# Nanobody mutations at the surface of a reelin-like protein

The target was a reelin-like protein from the sea star Asterias, possibly a single domain of it. The binding site consisted mainly of strands, with adjoining loops and helices, and combined hydrophobic side chains with acidic and basic ones.

Target sequence: MMGTRLDVIPECTTEEASSLLISMVCGRDALPLHTVSSDLMFVLQIGSTTIDNPSYSVKAILLQYTVNNAINWHLIESHDLVDYQRAQRLSYSLPTRAKGRAVRFRWWQPQHDGPGNDQWVIDNIQLVMLRSHMLNRYHQ

Starting nanobody sequence: EVQLVESGGGLVQAGGSLGLSCSASGLTVSDYNTGWYRQAPGKQREFVARILIGGFLAYADTVKGRFTISRDNAKNTVYLQMNSLKPEDTAVYYCSSKDYGGLRYWGQGTLVTVSS

All structures and binding effects described here were computed, and none was measured. Numbering is sequential along each chain and follows no antibody scheme.

The starting nanobody contacted the target through its CDR2 and CDR3 loops and its framework. Each mutant of the nanobody was made from and compared with the reference, the best design up to that point.

## Leu52 to Val and Gly55 to Phe

These CDR2 mutations were predicted to weaken binding greatly. Leu52 had packed against target Ile76, Glu77 and Tyr92, while Gly55 only grazed target Pro95. The mutant could not be placed reliably. Valine's shorter reach or phenylalanine's bulk may have spoiled the fit.

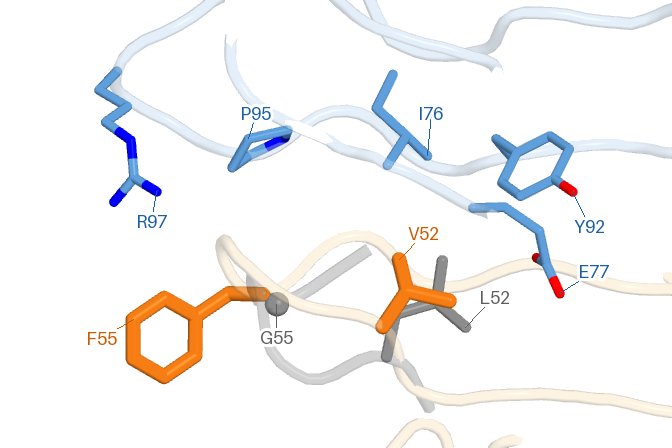
Leu52 to Val and Gly55 to Phe near target Ile76, Glu77, Tyr92 and Pro95, with old side chains gray, new ones orange and target residues blue. These views use one predicted model apiece and draw its polar contacts as dashes; the description keeps to bonds found in a majority of the models.

## Tyr100 to Asn, Gly101 to Asp and Arg104 to Tyr

This CDR3 mutant was expected to bind about as well as the reference, and was not kept. Tyr100's packing against target Leu75 and Ser78 disappeared, and neither Asn100 nor Asp101 made a lasting contact. At position 104, a hydrogen bond replaced the salt bridge to target Asp83. Nanobody Lys98 gained a hydrogen bond to the target's Ser78 backbone, perhaps offsetting the losses.

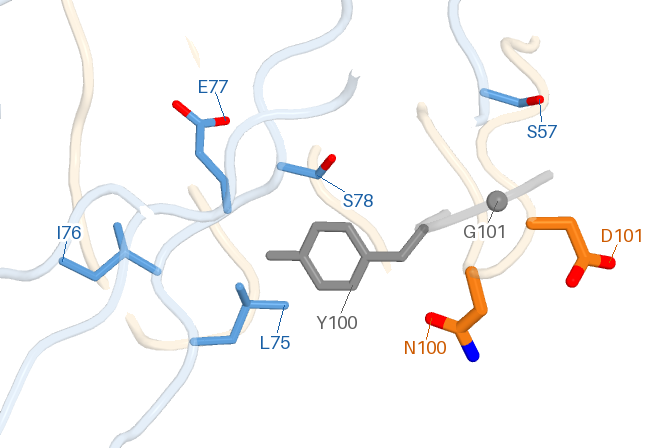
Tyr100 to Asn and Gly101 to Asp, with target Ser57, Leu75 and Ser78.

## Leu52 to Ile, Gly54 to Ser and Leu57 to Gly

A large destabilization of the complex was predicted, with no dependable binding orientation. Leu57 had formed a backbone hydrogen bond with target Ser93, and flexible glycine may have loosened that stretch of CDR2. Isoleucine could also have disturbed the packing at position 52. Gly54 had made little contact.

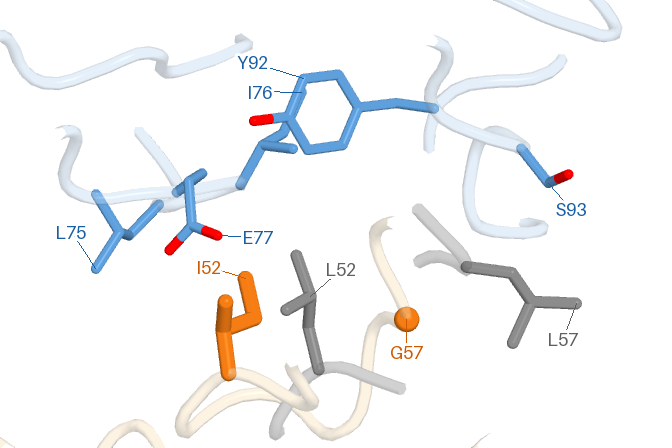
Leu52 to Ile and Leu57 to Gly, with target Ile76, Glu77, Tyr92 and Ser93.

## Tyr59 to Phe and Tyr100 to Leu

The pair was predicted to strengthen binding and became the reference. In CDR2, Phe59 kept tyrosine's backbone hydrogen bond with target Ser91. In CDR3, Leu100 only brushed target Leu75, giving up the earlier packing. Nanobody Lys98 gained a salt bridge to target Asp83, which may have helped, although neither mutation could be credited alone.

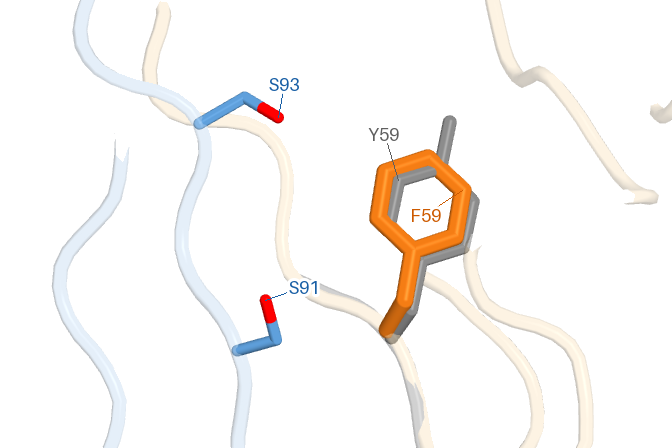
Tyr59 to Phe, with target Ser91 and Ser93.

## Gly55 to Asn and Leu100 to Asp

This mutant was expected to be a stronger binder and replaced the reference. Asp100 packed against target Leu75, Glu77 and Ser78 and hydrogen-bonded to the Ser78 backbone, a polar interaction unavailable to leucine's side chain. Asn55, like glycine, made only slight contact. The new CDR3 contacts may have outweighed the loss of nanobody Arg50's packing on target Glu77 and of the recently gained Lys98 salt bridge.

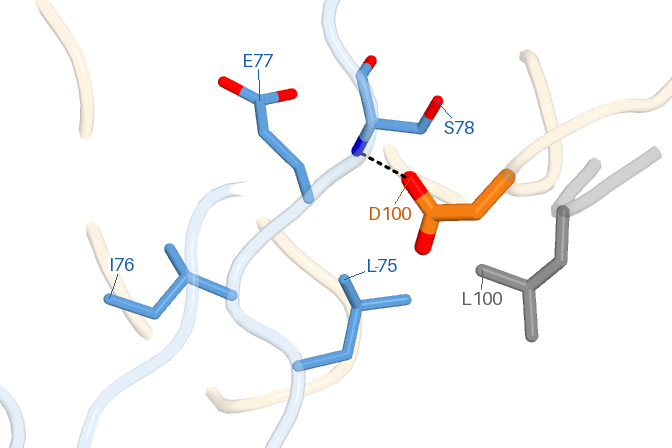
Leu100 to Asp, with target Leu75, Glu77 and Ser78.

## Phe56 to Met and Phe59 to Tyr

The mutations were predicted to weaken binding sharply, and the model settled on no clear complex. Phe56 had occupied a hydrophobic patch formed by target Tyr65, Ile76, Tyr92, Leu94, Pro95 and Ala98. Since the starting design had accommodated Tyr59, the likelier cause was replacing the broad, rigid Phe56 ring with flexible methionine.

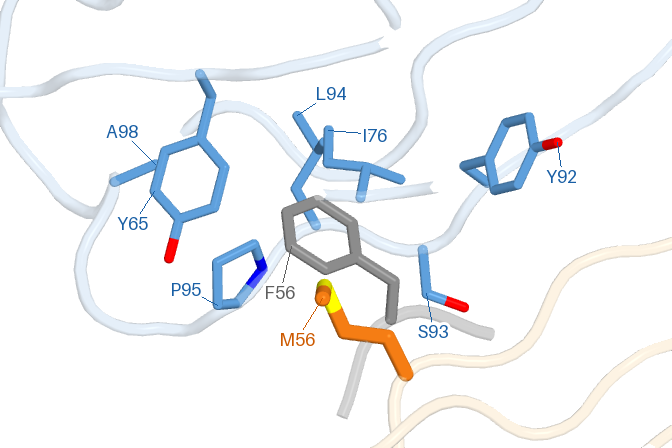
Phe56 to Met, with target Tyr65, Ile76, Tyr92, Leu94, Pro95 and Ala98.

## Gly54 to Asn and Phe59 to Ile

Here the expectation was a weaker binder. Asn54 retained glycine's backbone hydrogen bond to target Arg97 and added bonds to the backbone of target Leu75 and Ile76. Ile59 still paired with target Ser91. The contacts did not explain the decline.

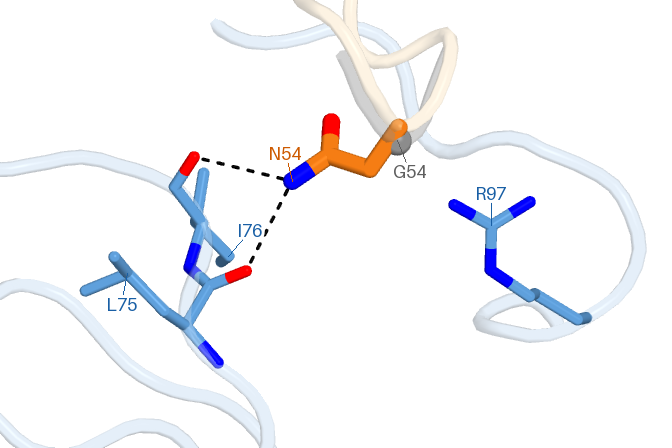
Gly54 to Asn, with target Leu75, Ile76 and Arg97.

## Arg50 to Tyr, Gly54 to Gln and Ala58 to Trp

These CDR2 mutations were predicted to destabilize the complex severely, leaving its arrangement uncertain. Arg50 had formed a salt bridge with target Glu77 and a hydrogen bond with target Tyr84, and tyrosine could not supply its charge. Tryptophan may also have been too large where Ala58 had rested on target Tyr92. Gln54's part was unclear.

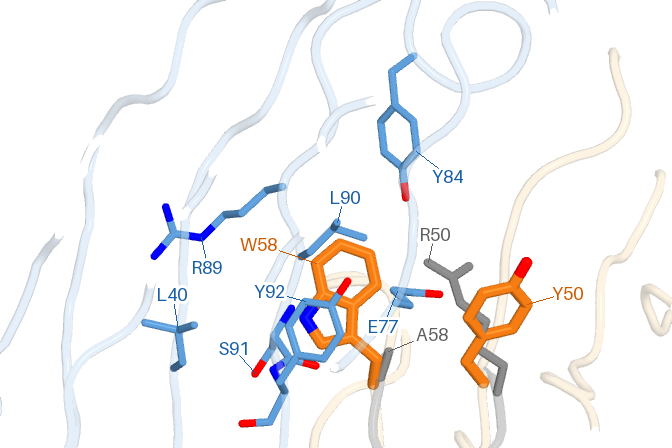
Ala58 to Trp and Arg50 to Tyr, laid onto the reference pose, with target Glu77, Tyr84, Leu90 and Tyr92.

## Phe56 to Leu and Phe59 to Trp

A much weaker binder was expected, and no convincing complex emerged. Leucine is hydrophobic but probably covered less of the patch around target Tyr65 and Tyr92 than Phe56 had. Position 59 had bound through its backbone, and tryptophan's effect there could not be separated.

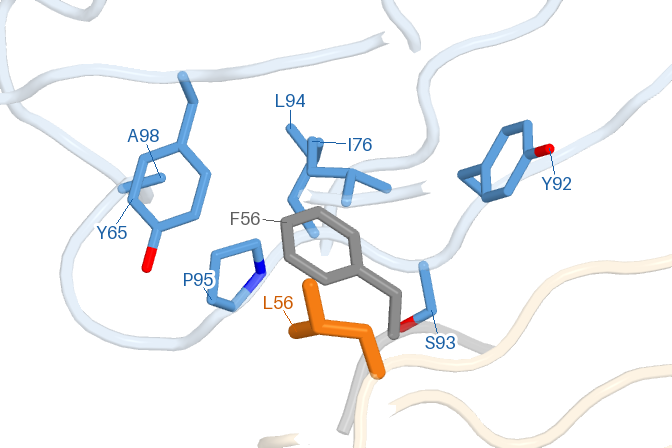
Phe56 to Leu, with target Tyr65, Ile76, Tyr92 and Pro95.

## Asn33 to Gly and Asn55 to Leu

Binding was predicted to weaken greatly, with no reliable placement on the target. Asn33 in CDR1 had only grazed target Glu77, and Asn55 lay lightly against target Ser93, Pro95 and Arg97. Such slight contacts did not explain the result, although altered loop shape might.

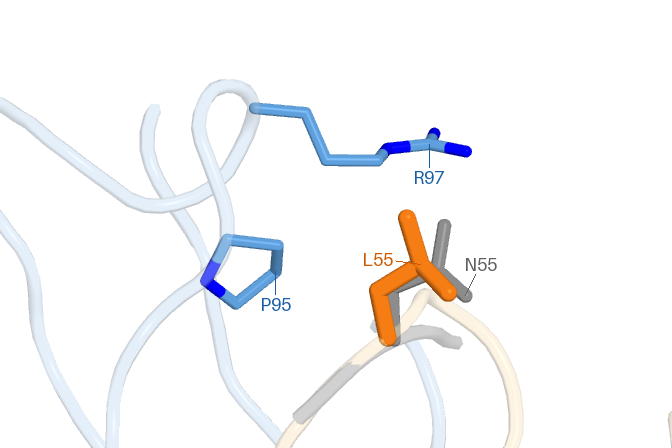
Asn55 to Leu, with target Pro95 and Arg97.

## Gly54 to Tyr, Ala58 to Val and Phe59 to Trp

The combination was predicted to stabilize the complex and became the reference. Tyr54 added packing against target Leu75 and Ile76 while keeping the backbone bond to Arg97. Val58 reached target Leu90 as well as Tyr92. Trp59 preserved the backbone bond to target Ser91, suggesting that Leu56 had caused the earlier Leu56/Trp59 decline.

Nanobody Leu52, Leu57 and Asp100 lost packing against target Tyr92, Ser93 and Leu75, respectively. The new hydrophobic contacts plausibly more than compensated.

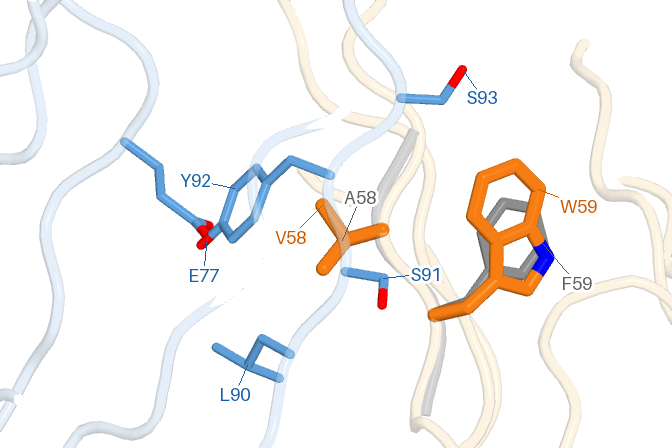
Phe59 to Trp and Ala58 to Val, with target Leu90, Ser91 and Tyr92.

## Leu57 to Asp, Trp59 to Ala and Gly102 to Tyr

This mutant was expected to be a far weaker binder, and its orientation was unresolved. Leu57 and Trp59 had paired with the backbone of target Ser93 and Ser91. Aspartate and alanine favor extended strands less and may have undermined that pairing. Tyr102 also added bulk where CDR3 had just touched target Asp80.

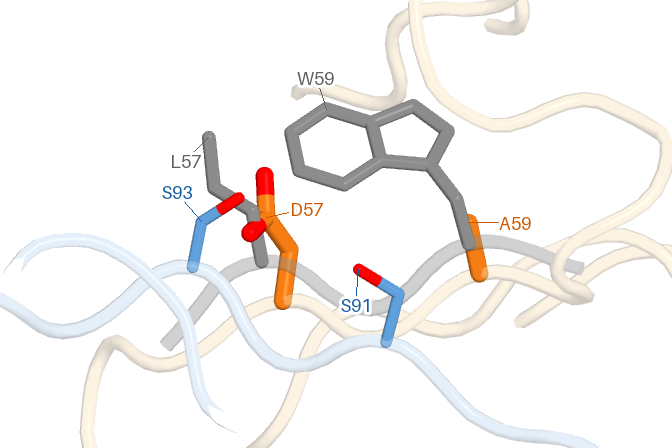
Trp59 to Ala and Leu57 to Asp, with target Ser91 and Ser93.

## Tyr54 to Phe, Leu57 to Gly and Arg104 to Asp

The complex was predicted to be strongly destabilized and could not be modelled with confidence. Phe54 retained the ring that had packed on target Leu75 and Ile76, making the other mutations likelier causes. Gly57 may again have loosened the backbone pairing. Asp104 replaced the salt bridge partner of target Asp83 with a potentially repulsive charge.

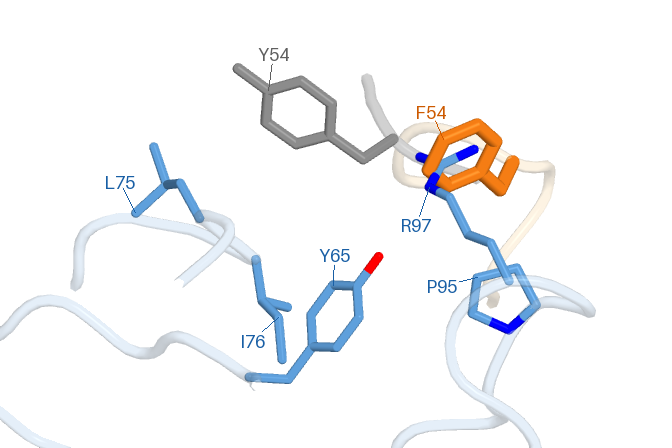
Tyr54 to Phe, laid onto the reference pose, with target Leu75, Ile76 and Arg97.

## Leu52 to Asn and Trp59 to Tyr

These mutations were predicted to weaken binding. Asn52 hydrogen-bonded to target Glu77 and the Ile76 backbone but lost leucine's packing on Ile76. Tyr59 kept the bond to target Ser91. Nanobody Tyr54 gained packing on target Glu77, whereas Phe56 and Lys98 lost theirs on target Tyr92 and Asp80. The polar gains apparently did not repay the lost packing.

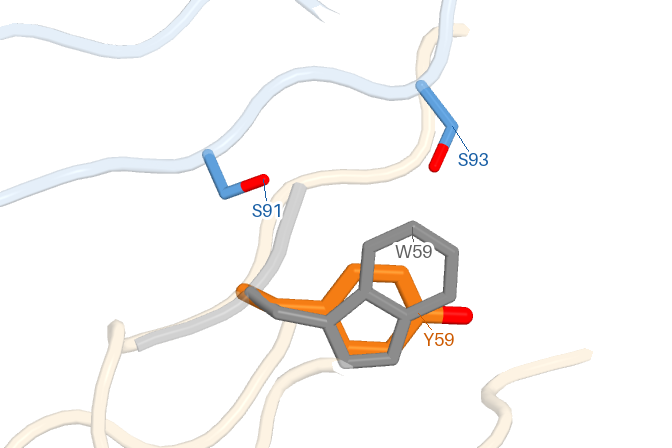
Trp59 to Tyr, with target Ser91 and Ser93.

## Leu52 to Asn, Tyr54 to Gly and Val58 to Trp

A far weaker binder was expected, with no well-defined complex. Asn52 and Gly54 removed hydrophobic side chains from target Ile76, yet each had appeared in a placeable design. Trp58 had now twice accompanied a large decline, suggesting too little room against target Leu90 and Tyr92.

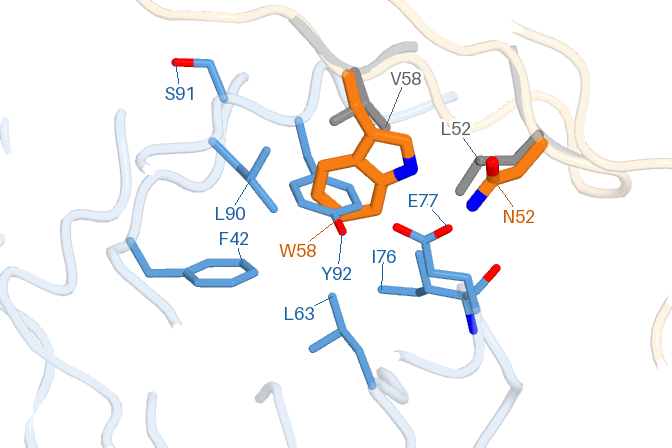
Val58 to Trp and Leu52 to Asn, laid onto the reference pose, with target Ile76, Glu77, Leu90 and Tyr92.

## Tyr54 to Leu, Leu57 to Thr and Lys98 to Tyr

The set was predicted to destabilize the complex. Leu54 only skimmed the surface around target Leu75, losing tyrosine's packing and the backbone bond to Arg97. Tyr98 exchanged lysine's salt bridge to target Asp80 for a hydrogen bond to Glu77. Either loss could have mattered. Thr57, a good strand former, kept the bond to target Ser93, and nanobody Asp100 regained packing on target Leu75.

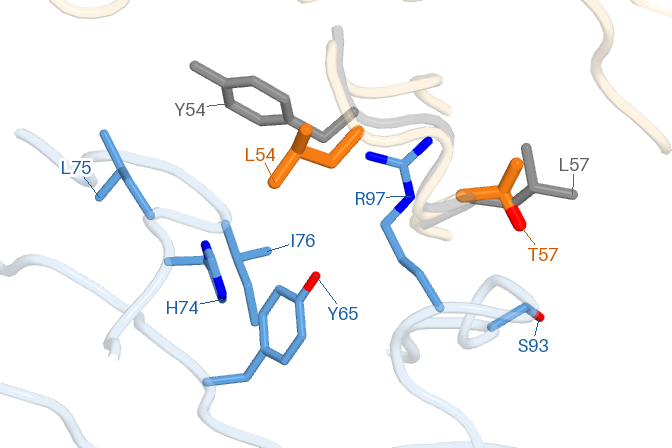
Tyr54 to Leu and Leu57 to Thr, with target Leu75, Ile76, Ser93 and Arg97.

## Phe56 to Leu and Leu57 to Ile

Binding was predicted to weaken drastically, and no trustworthy orientation was found. Isoleucine suits strands and might have been expected to maintain the pairing with target Ser93. Removal of the Phe56 ring from its hydrophobic patch was the more plausible cause.

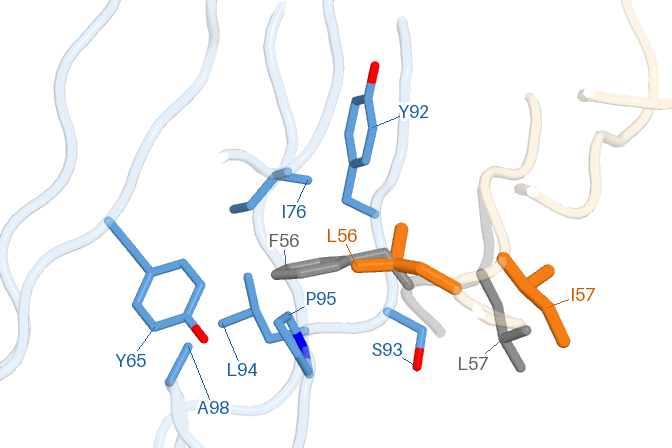
Phe56 to Leu and Leu57 to Ile, with target Tyr65, Ile76, Tyr92 and Ser93.

## Leu52 to Phe and Tyr54 to His

This mutant was expected to be a much weaker binder, and its placement was uncertain. Both original side chains had packed on target Ile76. Phenylalanine may have crowded position 52, while the smaller, more polar histidine may have covered target Leu75 and Ile76 poorly.

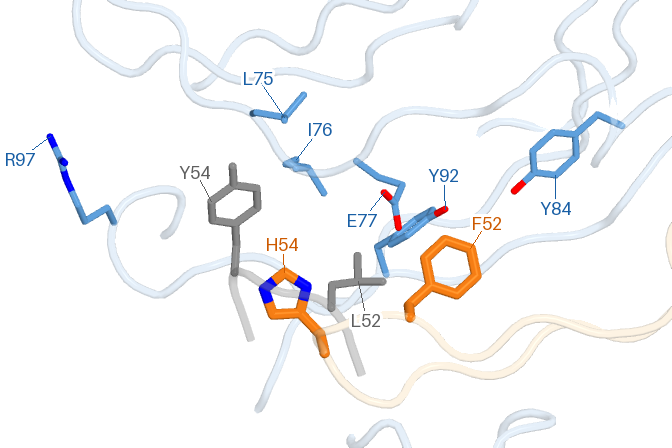
Leu52 to Phe and Tyr54 to His, with target Leu75, Ile76 and Glu77.

## The final design

The best design carried Gly54 to Tyr, Gly55 to Asn, Ala58 to Val, Tyr59 to Trp and Tyr100 to Asp. It was predicted to bind far more strongly than the starting nanobody, through a confidently modelled interface.

Final sequence: EVQLVESGGGLVQAGGSLGLSCSASGLTVSDYNTGWYRQAPGKQREFVARILIYNFLVWADTVKGRFTISRDNAKNTVYLQMNSLKPEDTAVYYCSSKDDGGLRYWGQGTLVTVSS

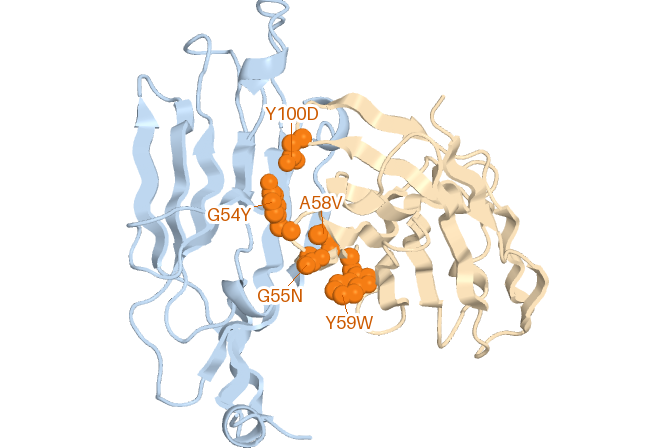
The final complex, with the target pale blue, the nanobody pale orange and side chains that differ from the start as orange spheres.

## What the predictions favored

The predictions favored a hydrophobic CDR2 face: Phe56 in the patch around target Tyr65, Tyr92 and Pro95, Leu52 and Tyr54 against target Ile76, and compact Val58 against target Leu90 and Tyr92. Nanobody positions 57 and 59 paired with the backbone of target Ser93 and Ser91, and appeared to suit strand-forming residues, with Leu and Trp in the best design.

Complementary charges surrounded this core. Nanobody Arg50, Lys64, Lys98 and Arg104 met target Glu77, Asp39, Asp80 and Asp83, respectively, and nanobody Asp61 met target Arg89. In the framework, Phe47 packed on target Leu90 and Gln44 hydrogen-bonded to target Arg86.

Every mutation here was tested in combination, so individual preferences remained inferences. The predictions argued against replacing Phe56 or Leu52, and against Gly or Asp at 57, Trp at 58, and removing or reversing the charges at 50 and 104, respectively. They also did not favor trading hydrophobic packing for extra hydrogen bonds.